Q: The target is a Deinococcus HigB family toxin, from a type II toxin-antitoxin system: MGMNVISKRPLQAFWEKHADAREPLEAWYKTIRSRDLVSFEDLRTTFPYVDHVGPDYLIFNIKGNRYRLITRVKYVAKTLWIKDVLTHDEYSAWTPGD

The starting binder is a nanobody: QVQLQESGGGLVQPGGSLRLSCSASGSSIEIYSAGWYRQALGKQRELVANISSQGNTYYIDSVKGRFTISRDNAKNMVYLQMNSLKPEDTAVYFCNANIVDPDEPDRSRIYWGQGTQVTVSS

Here is the predicted structure of the unmutated complex.
Amino acid sequence: MGMNVISKRPLQAFWEKHADAREPLEAWYKTIRSRDLVSFEDLRTTFPYVDHVGPDYLIFNIKGNRYRLITRVKYVAKTLWIKDVLTHDEYSAWTPGD
Amino acid sequence: QVQLQESGGGLVQPGGSLRLSCSASGSSIEIYSAGWYRQALGKQRELVANISSQGNTYYIDSVKGRFTISRDNAKNMVYLQMNSLKPEDTAVYFCNANIVDPDEPDRSRIYWGQGTQVTVSS
Repeated sequence: MGMNVISKRPLQAFWEKHADAREPLEAWYKTIRSRDLVSFEDLRTTFPYVDHVGPDYLIFNIKGNRYRLITRVKYVAKTLWIKDVLTHDEYSAWTPGD
Repeated sequence: QVQLQESGGGLVQPGGSLRLSCSASGSSIEIYSAGWYRQALGKQRELVANISSQGNTYYIDSVKGRFTISRDNAKNMVYLQMNSLKPEDTAVYFCNANIVDPDEPDRSRIYWGQGTQVTVSS
């Protein structure tokens, strides 16, 4: 039950530099792992502002608009990979890769 | 009831251009995110380009620099500008979109258009 998230370490590395991100990232991590998510539409019922682009990127708002959590998802494998956590300014320059 | 309708397909010579439009119609709707897919004869449908709710865009390698996805939220329209067309771009092109009722913003549904044929041939 729930999503397999690979891994918590990029979140920890980020909140060591941005202490106010810890609580919202830990809440996100707990919530995403507790839900059996099957589609983007299903995900939005829990995270109404989540965005998606490219073949499989999901972008979550963390602490309002302050931070963006960049992930990739494979719904059939119930797996989500954490790719990066960015400040708002860093996200404005971000583009999806392949 | 929500409908997506593509237009702008047709026959064009190699090197030519087409602009596809996707119109979302219905009562109390907004486009959250959208994409263009294509399906060539005998092949699986593939993503071509998509655009996020915040305007981030993605293109597959074979169309980068030639195709541009855009949207007009006020008109509930999504576009695909296709330049420098090649015979391998020949396919039925479909739009899809996640559509939100602004009165129920936590809920969205995905819709597909019926497709428009693009043929690149002399």

How does it sit on the target?

A: The structures and binding effects here, however plausible, are computed rather than measured. Numbering is sequential along each chain, without an antibody scheme.

The nanobody's CDR2 loop follows the target's Asp51 to Pro55, with binder Ser52, Ser53 and Gln54 all hydrogen-bonding to that aspartate. In CDR1, Tyr32 rests against target Phe40 and Arg44. CDR3 meets target Glu41, Arg44 and Pro48, and framework Lys64 forms a salt bridge with target Asp98.

Q: Does putting valine in place of Tyr58, aspartate in place of Arg107 and histidine in place of Arg109 make the nanobody a weaker binder?

A: Yes, much weaker by prediction, with no reliable placement on the target. Valine may be too short to cover target Gly54, Pro55 and Pro96 as tyrosine does, but its effect cannot be separated from losing both arginines.

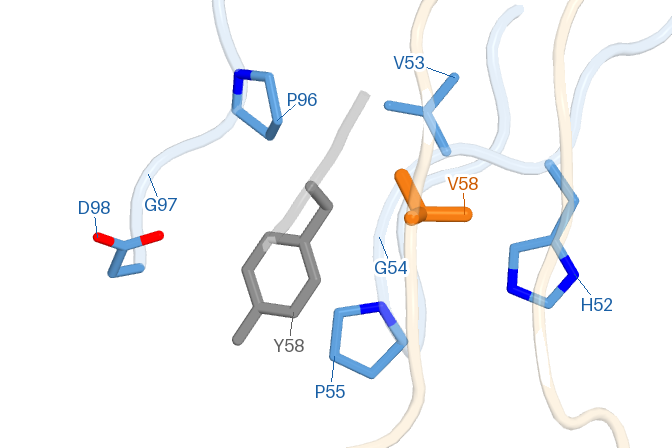
Valine in place of Tyr58 near target Gly54, Pro55 and Pro96, with the old side chain gray, the new orange and target residues blue. Each close-up shows one of several predicted models, with close polar atoms joined by dashes; some don't hold up in repeat predictions, and the text doesn't count them.

Q: Is a variant with arginine in place of Tyr32, proline in place of Asn50 and arginine in place of Pro105 worth pursuing?

A: No, predicted binding is far worse, and its position is uncertain. Proline cannot reproduce Asn50's side-chain hydrogen bond to the backbone of target Gly54. Both new arginines replace residues touching target Arg44, so repulsion may contribute.

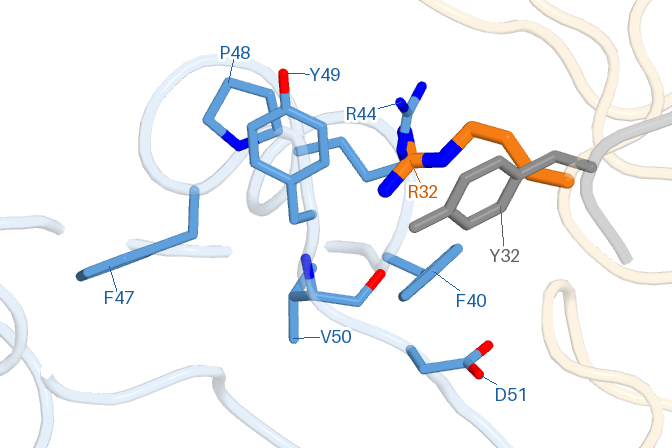
Arginine in place of Tyr32, overlaid on the earlier pose near target Phe40 and Arg44.

Q: Relative to the running best, is binding tighter or looser with tryptophan in place of Ser108?

A: Far looser, as modelled, with no convincing fit. Ser108 hydrogen-bonds to target Arg44, and a bulky indole probably sacrifices that bond while crowding the site.

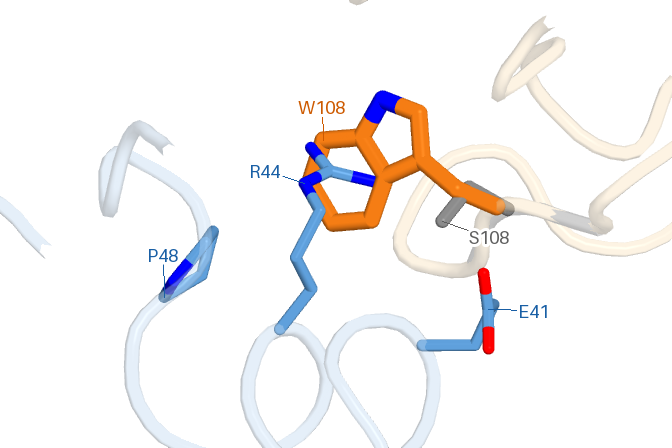
Tryptophan in place of Ser108, overlaid on the earlier pose near target Glu41, Arg44 and Pro48.

Q: Does aspartate in place of Val100 weaken or strengthen the grip?

A: It greatly weakens the predicted grip, leaving no dependable pose. Val100 only grazes target Arg44, which an aspartate might seem to suit, so the contacts do not explain the loss.

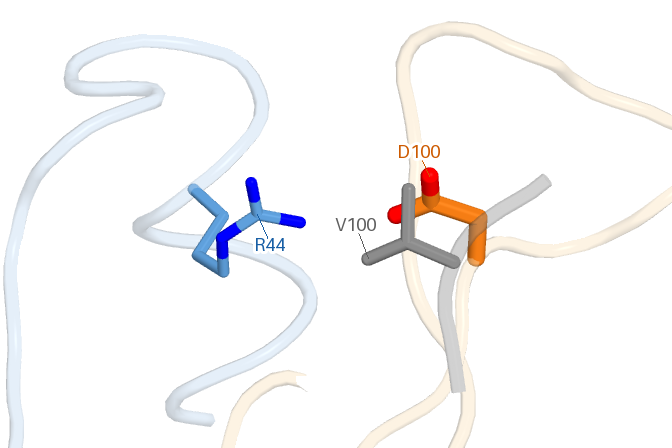
Aspartate in place of Val100, overlaid on the earlier pose near target Arg44.

Q: Is binding preserved, improved or reduced with arginine in place of Ser33?

A: Sharply reduced in the prediction, and the placement becomes unclear. Ser33 hydrogen-bonds to target His52, and a long, charged arginine may not fit there.

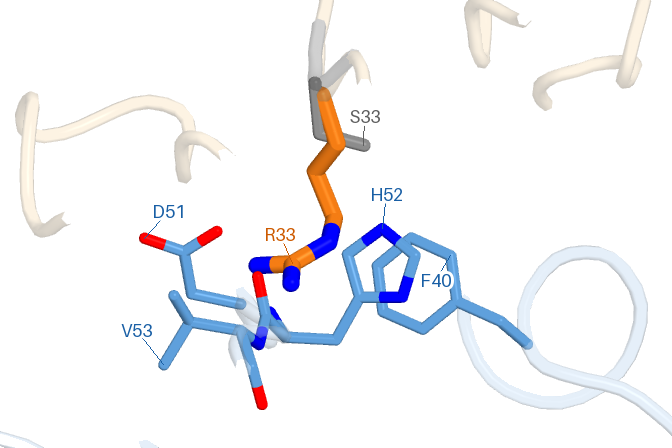
Arginine in place of Ser33, overlaid on the earlier pose near target Phe40 and His52.

Q: In which direction does serine in place of Arg107 push binding?

A: Steeply downward, as computed, with no settled pose. Arg107 merely brushes target Arg44, so its contacts offer little explanation.

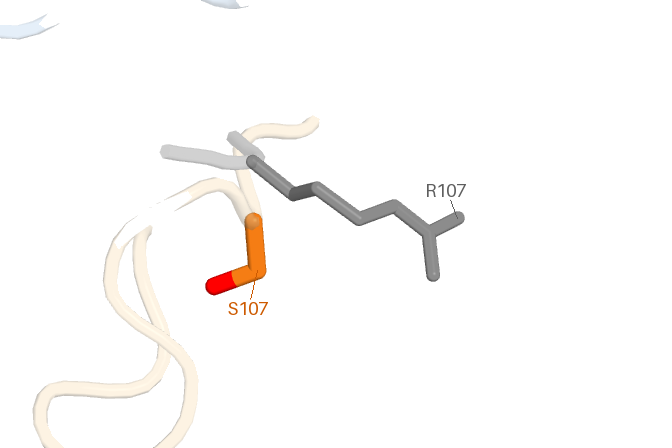
Serine in place of Arg107, overlaid on the earlier pose, with no target residue close enough to draw.

Q: Do histidine in place of Ser33, glycine in place of Asp103 and aspartate in place of Ile110 make a weaker binder?

A: No, a stronger one by prediction, and this variant becomes the running best. His33 lies against target Phe40 and His52, replacing serine's hydrogen bond with ring packing. Position 103 makes no lasting contact either way. Asp110 trades isoleucine's packing against target Glu41 for a backbone hydrogen bond, though it brings like charges together. The histidine plausibly helps, but no substitution is isolated.

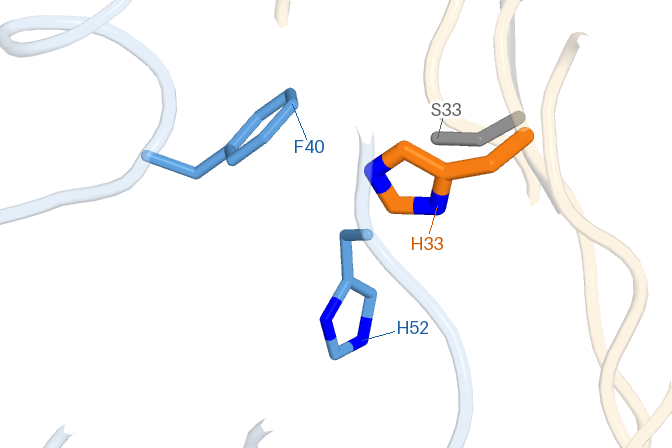
Histidine in place of Ser33, beside target Phe40 and His52.

Q: Building on that, is arginine in place of Ser52, with phenylalanine in place of Ser53 and leucine in place of Asp106, worth pursuing?

A: No, it is expected to bind far worse and finds no reliable position. Both serines hydrogen-bond to target Asp51, a close fit that large replacements probably disrupt. Asp106's contact with target Pro48 may also change.

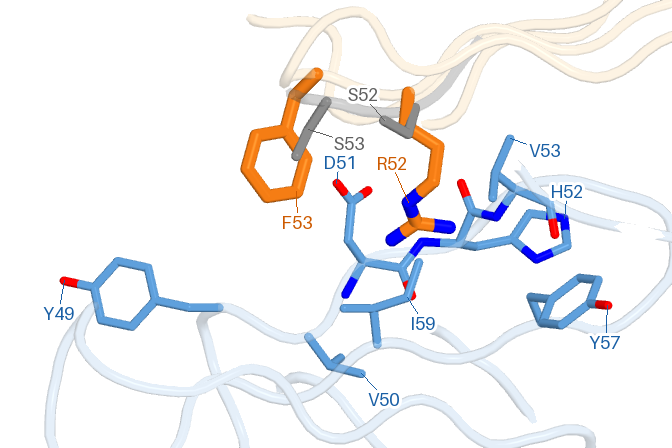
Arginine in place of Ser52 and phenylalanine in place of Ser53, overlaid on the earlier pose near target Asp51 and Val53.

Q: Is binding tighter or looser with glycine in place of Tyr58, serine in place of Asp106 and lysine in place of Arg107?

A: Much looser than the running best, by prediction, with no trustworthy pose. Glycine removes the ring covering target Gly54, Pro55 and Pro96, a likely cost, although the CDR3 substitutions may share the blame.

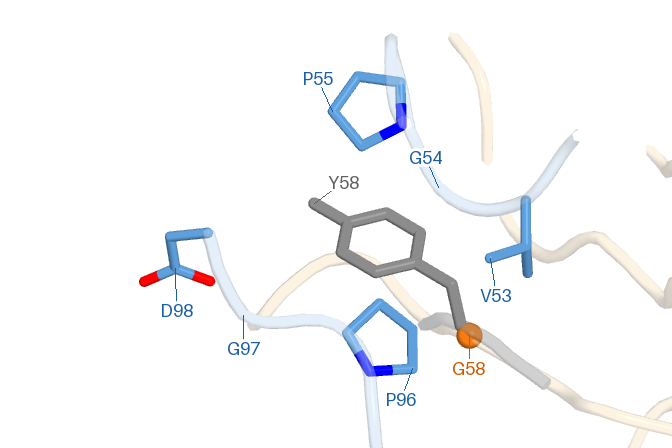
Glycine in place of Tyr58, overlaid on the earlier pose near target Pro55 and Pro96.

Q: Do histidine in place of Asn98, tryptophan in place of Pro105 and tyrosine in place of Asp106 weaken or strengthen the grip?

A: They weaken the modelled grip. His98 touches target Glu41 as well as Phe40, and Trp105 adds packing against target Pro48 and Tyr49. However, Tyr106 gives up aspartate's contact with that proline, and binder Tyr32 stops resting on target Arg44. The larger rings may displace useful contacts while making their own.

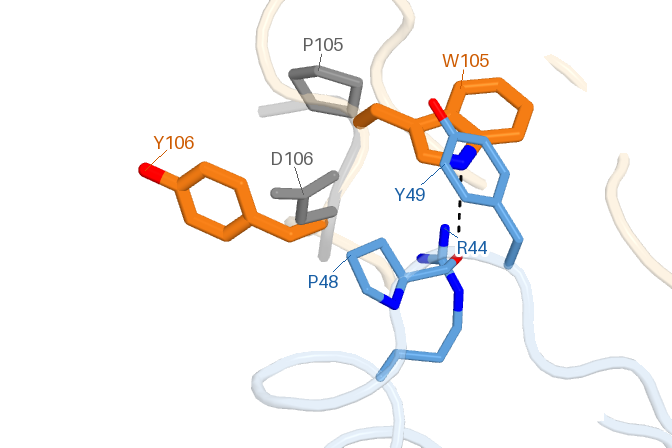
Tryptophan in place of Pro105 and tyrosine in place of Asp106, near target Arg44, Pro48 and Tyr49.

Q: Is binding preserved, improved or reduced with arginine in place of Gln54, glycine in place of Asp106 and threonine in place of Arg107?

A: Greatly reduced, as computed, with the pose in doubt. In the running best, Gln54 hydrogen-bonds to target Asp51 and Arg68. An arginine there could repel the latter, though the two CDR3 substitutions cloud the cause.

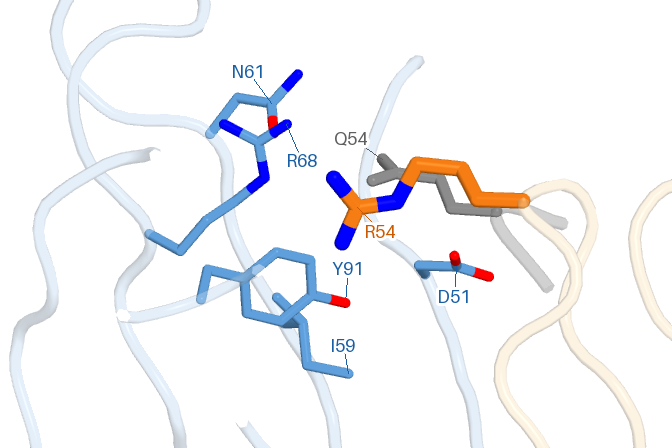
Arginine in place of Gln54, overlaid on the earlier pose near target Asp51 and Arg68.

Q: Which way do tryptophan in place of Tyr58, lysine in place of Arg107 and glutamate in place of Asp110 push binding?

A: Neither way; predicted binding stays about level, and the running best stands. Trp58 covers the same patch as tyrosine, and Lys107 makes no steady contact. Glu110 loses the backbone bond to target Glu41 while staying near its negative charge. Elsewhere, binder Asn98 gains a bond to that glutamate, and binder Leu47 meets target Pro55.

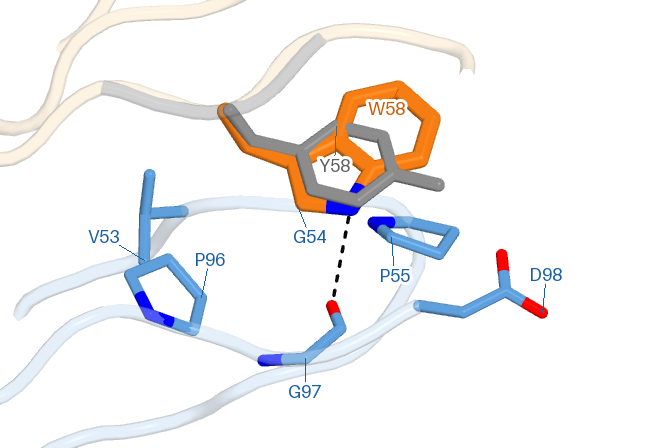
Tryptophan in place of Tyr58, near target Gly54, Pro55 and Pro96.

Q: Does glycine in place of Ser108 make a weaker binder?

A: Yes, weaker by prediction. Serine's hydrogen bond to target Arg44 disappears. Binder Asn98 picks up a bond to that arginine, but Tyr32 leaves target Phe40 and Ser52 loses its bond to target Asp51. Together with the tryptophan result, this suggests position 108 suits a small hydrogen-bonding side chain.

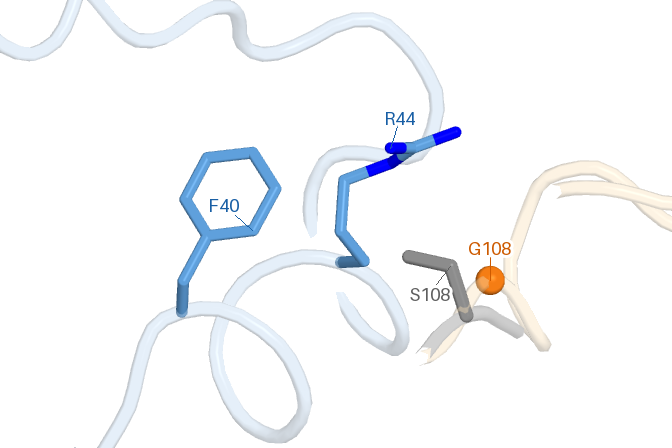
Glycine in place of Ser108, near target Phe40 and Arg44.

Q: Is tryptophan in place of Tyr58 worth pursuing by itself?

A: Yes, it is predicted to bind better and joins the running best. It still contacts target Gly54, Pro55 and Pro96, and the broader ring probably covers the prolines more fully. The earlier accompanying substitutions at 107 and 110 apparently offset this benefit.

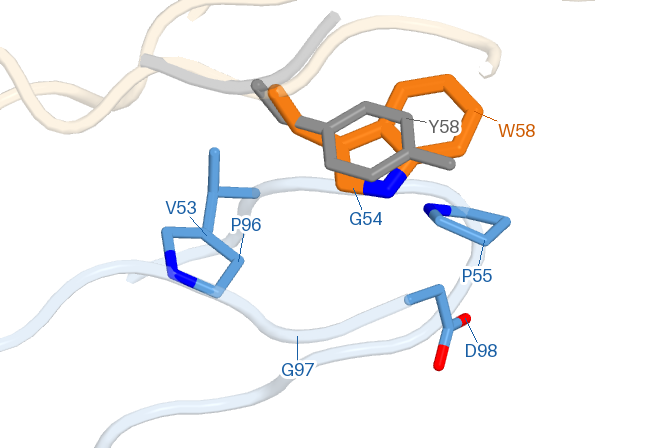
Tryptophan in place of Tyr58, beside target Gly54, Pro55 and Pro96.

Q: Is binding tighter or looser with asparagine in place of His33, glutamate in place of Asp106 and threonine in place of Ser108?

A: Far looser, as modelled. Glu106 and Thr108 retain contact with target Pro48 and Arg44, respectively. Asn33 abandons packing against target Phe40 and His52 and bonds to target Asp51, which loses its bonds from binder Ser52 and Gln54. That disturbance of CDR2 may explain the drop, though no single substitution can be blamed.

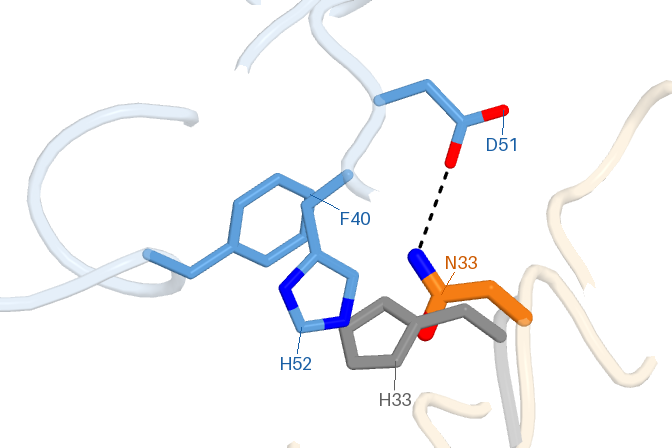
Asparagine in place of His33, near target Phe40, Asp51 and His52.

Q: Do phenylalanine in place of Tyr32, aspartate in place of Ser53 and threonine in place of Arg109 weaken or strengthen the grip?

A: They severely weaken the expected grip, and no clear pose emerges. Asp53 would face target Asp51, probably turning a hydrogen bond into repulsion. Phe32 also lacks the hydroxyl that bonds to the backbone of target Tyr49 and Val50, and Arg109's packing against target Glu41 may be lost.

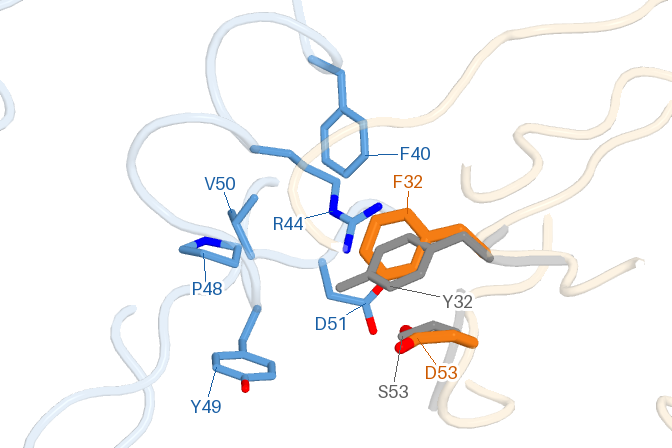
Phenylalanine in place of Tyr32 and aspartate in place of Ser53, overlaid on the earlier pose near target Phe40, Val50 and Asp51.

Q: Is binding preserved, improved or reduced with glycine in place of Tyr32, lysine in place of Asn56 and glycine in place of Asp106?

A: Improved in the prediction, so all three carry forward. Lys56 keeps asparagine's packing against target Val53 and Trp94, lies along target Tyr91, and hydrogen-bonds to the backbone of target Tyr91, Ser92 and Trp94. Exposed carbonyls at a helix end generally suit lysine's positive tip. Gly106 exchanges packing against target Pro48 for a backbone-to-backbone bond with target Thr45. Together these gains seem to outweigh losing Tyr32's contacts and Asp110's backbone bond to target Glu41.

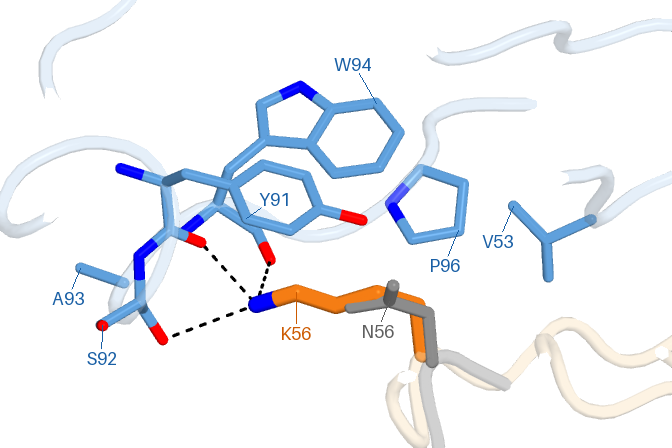
Lysine in place of Asn56, near target Val53, Tyr91, Ser92 and Trp94.

Q: Which design is best overall?

A: That variant, carrying Gly32, His33, Lys56, Trp58, Gly103, Gly106 and Asp110. It is predicted to bind far better than the start, with a confidently modelled interface: QVQLQESGGGLVQPGGSLRLSCSASGSSIEIGHAGWYRQALGKQRELVANISSQGKTWYIDSVKGRFTISRDNAKNMVYLQMNSLKPEDTAVYFCNANIVDPGEPGRSRDYWGQGTQVTVSS

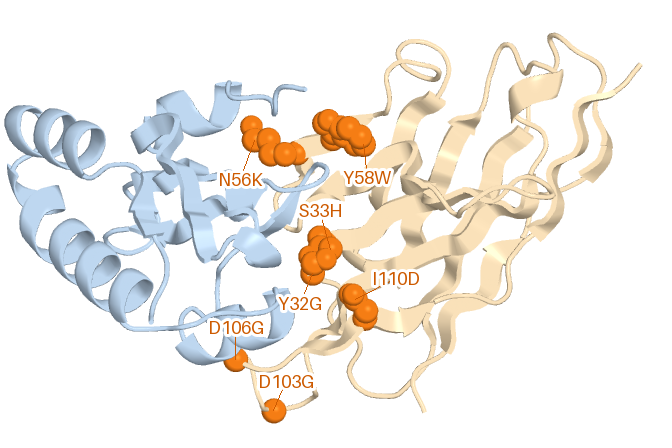
The final complex, with the target pale blue, the binder pale orange and side chains that differ from the start as orange spheres.

Q: What does this target want from a binder?

A: The predictions favor a CDR2 with small hydrogen-bonding serines at 52 and 53 against target Asp51, flanked by Asn50 and Gln54, and a broad aromatic ring at 58 over target Pro55 and Pro96. Tryptophan there is the only gain shown by a lone substitution. Within combinations, they favor histidine at 33 against target Phe40 and His52, lysine at 56 reaching the backbone around target Ser92, and glycine at 106 beside target Thr45. Serine suits position 108, next to target Arg44.

They disfavor arginine at 33, tryptophan or glycine at 108, aspartate at 100 and serine at 107, even though those last two positions scarcely touch the target. Less directly, they argue against shrinking residue 58, placing bulk or negative charge against target Asp51, or pointing arginine toward target Arg44 or Arg68.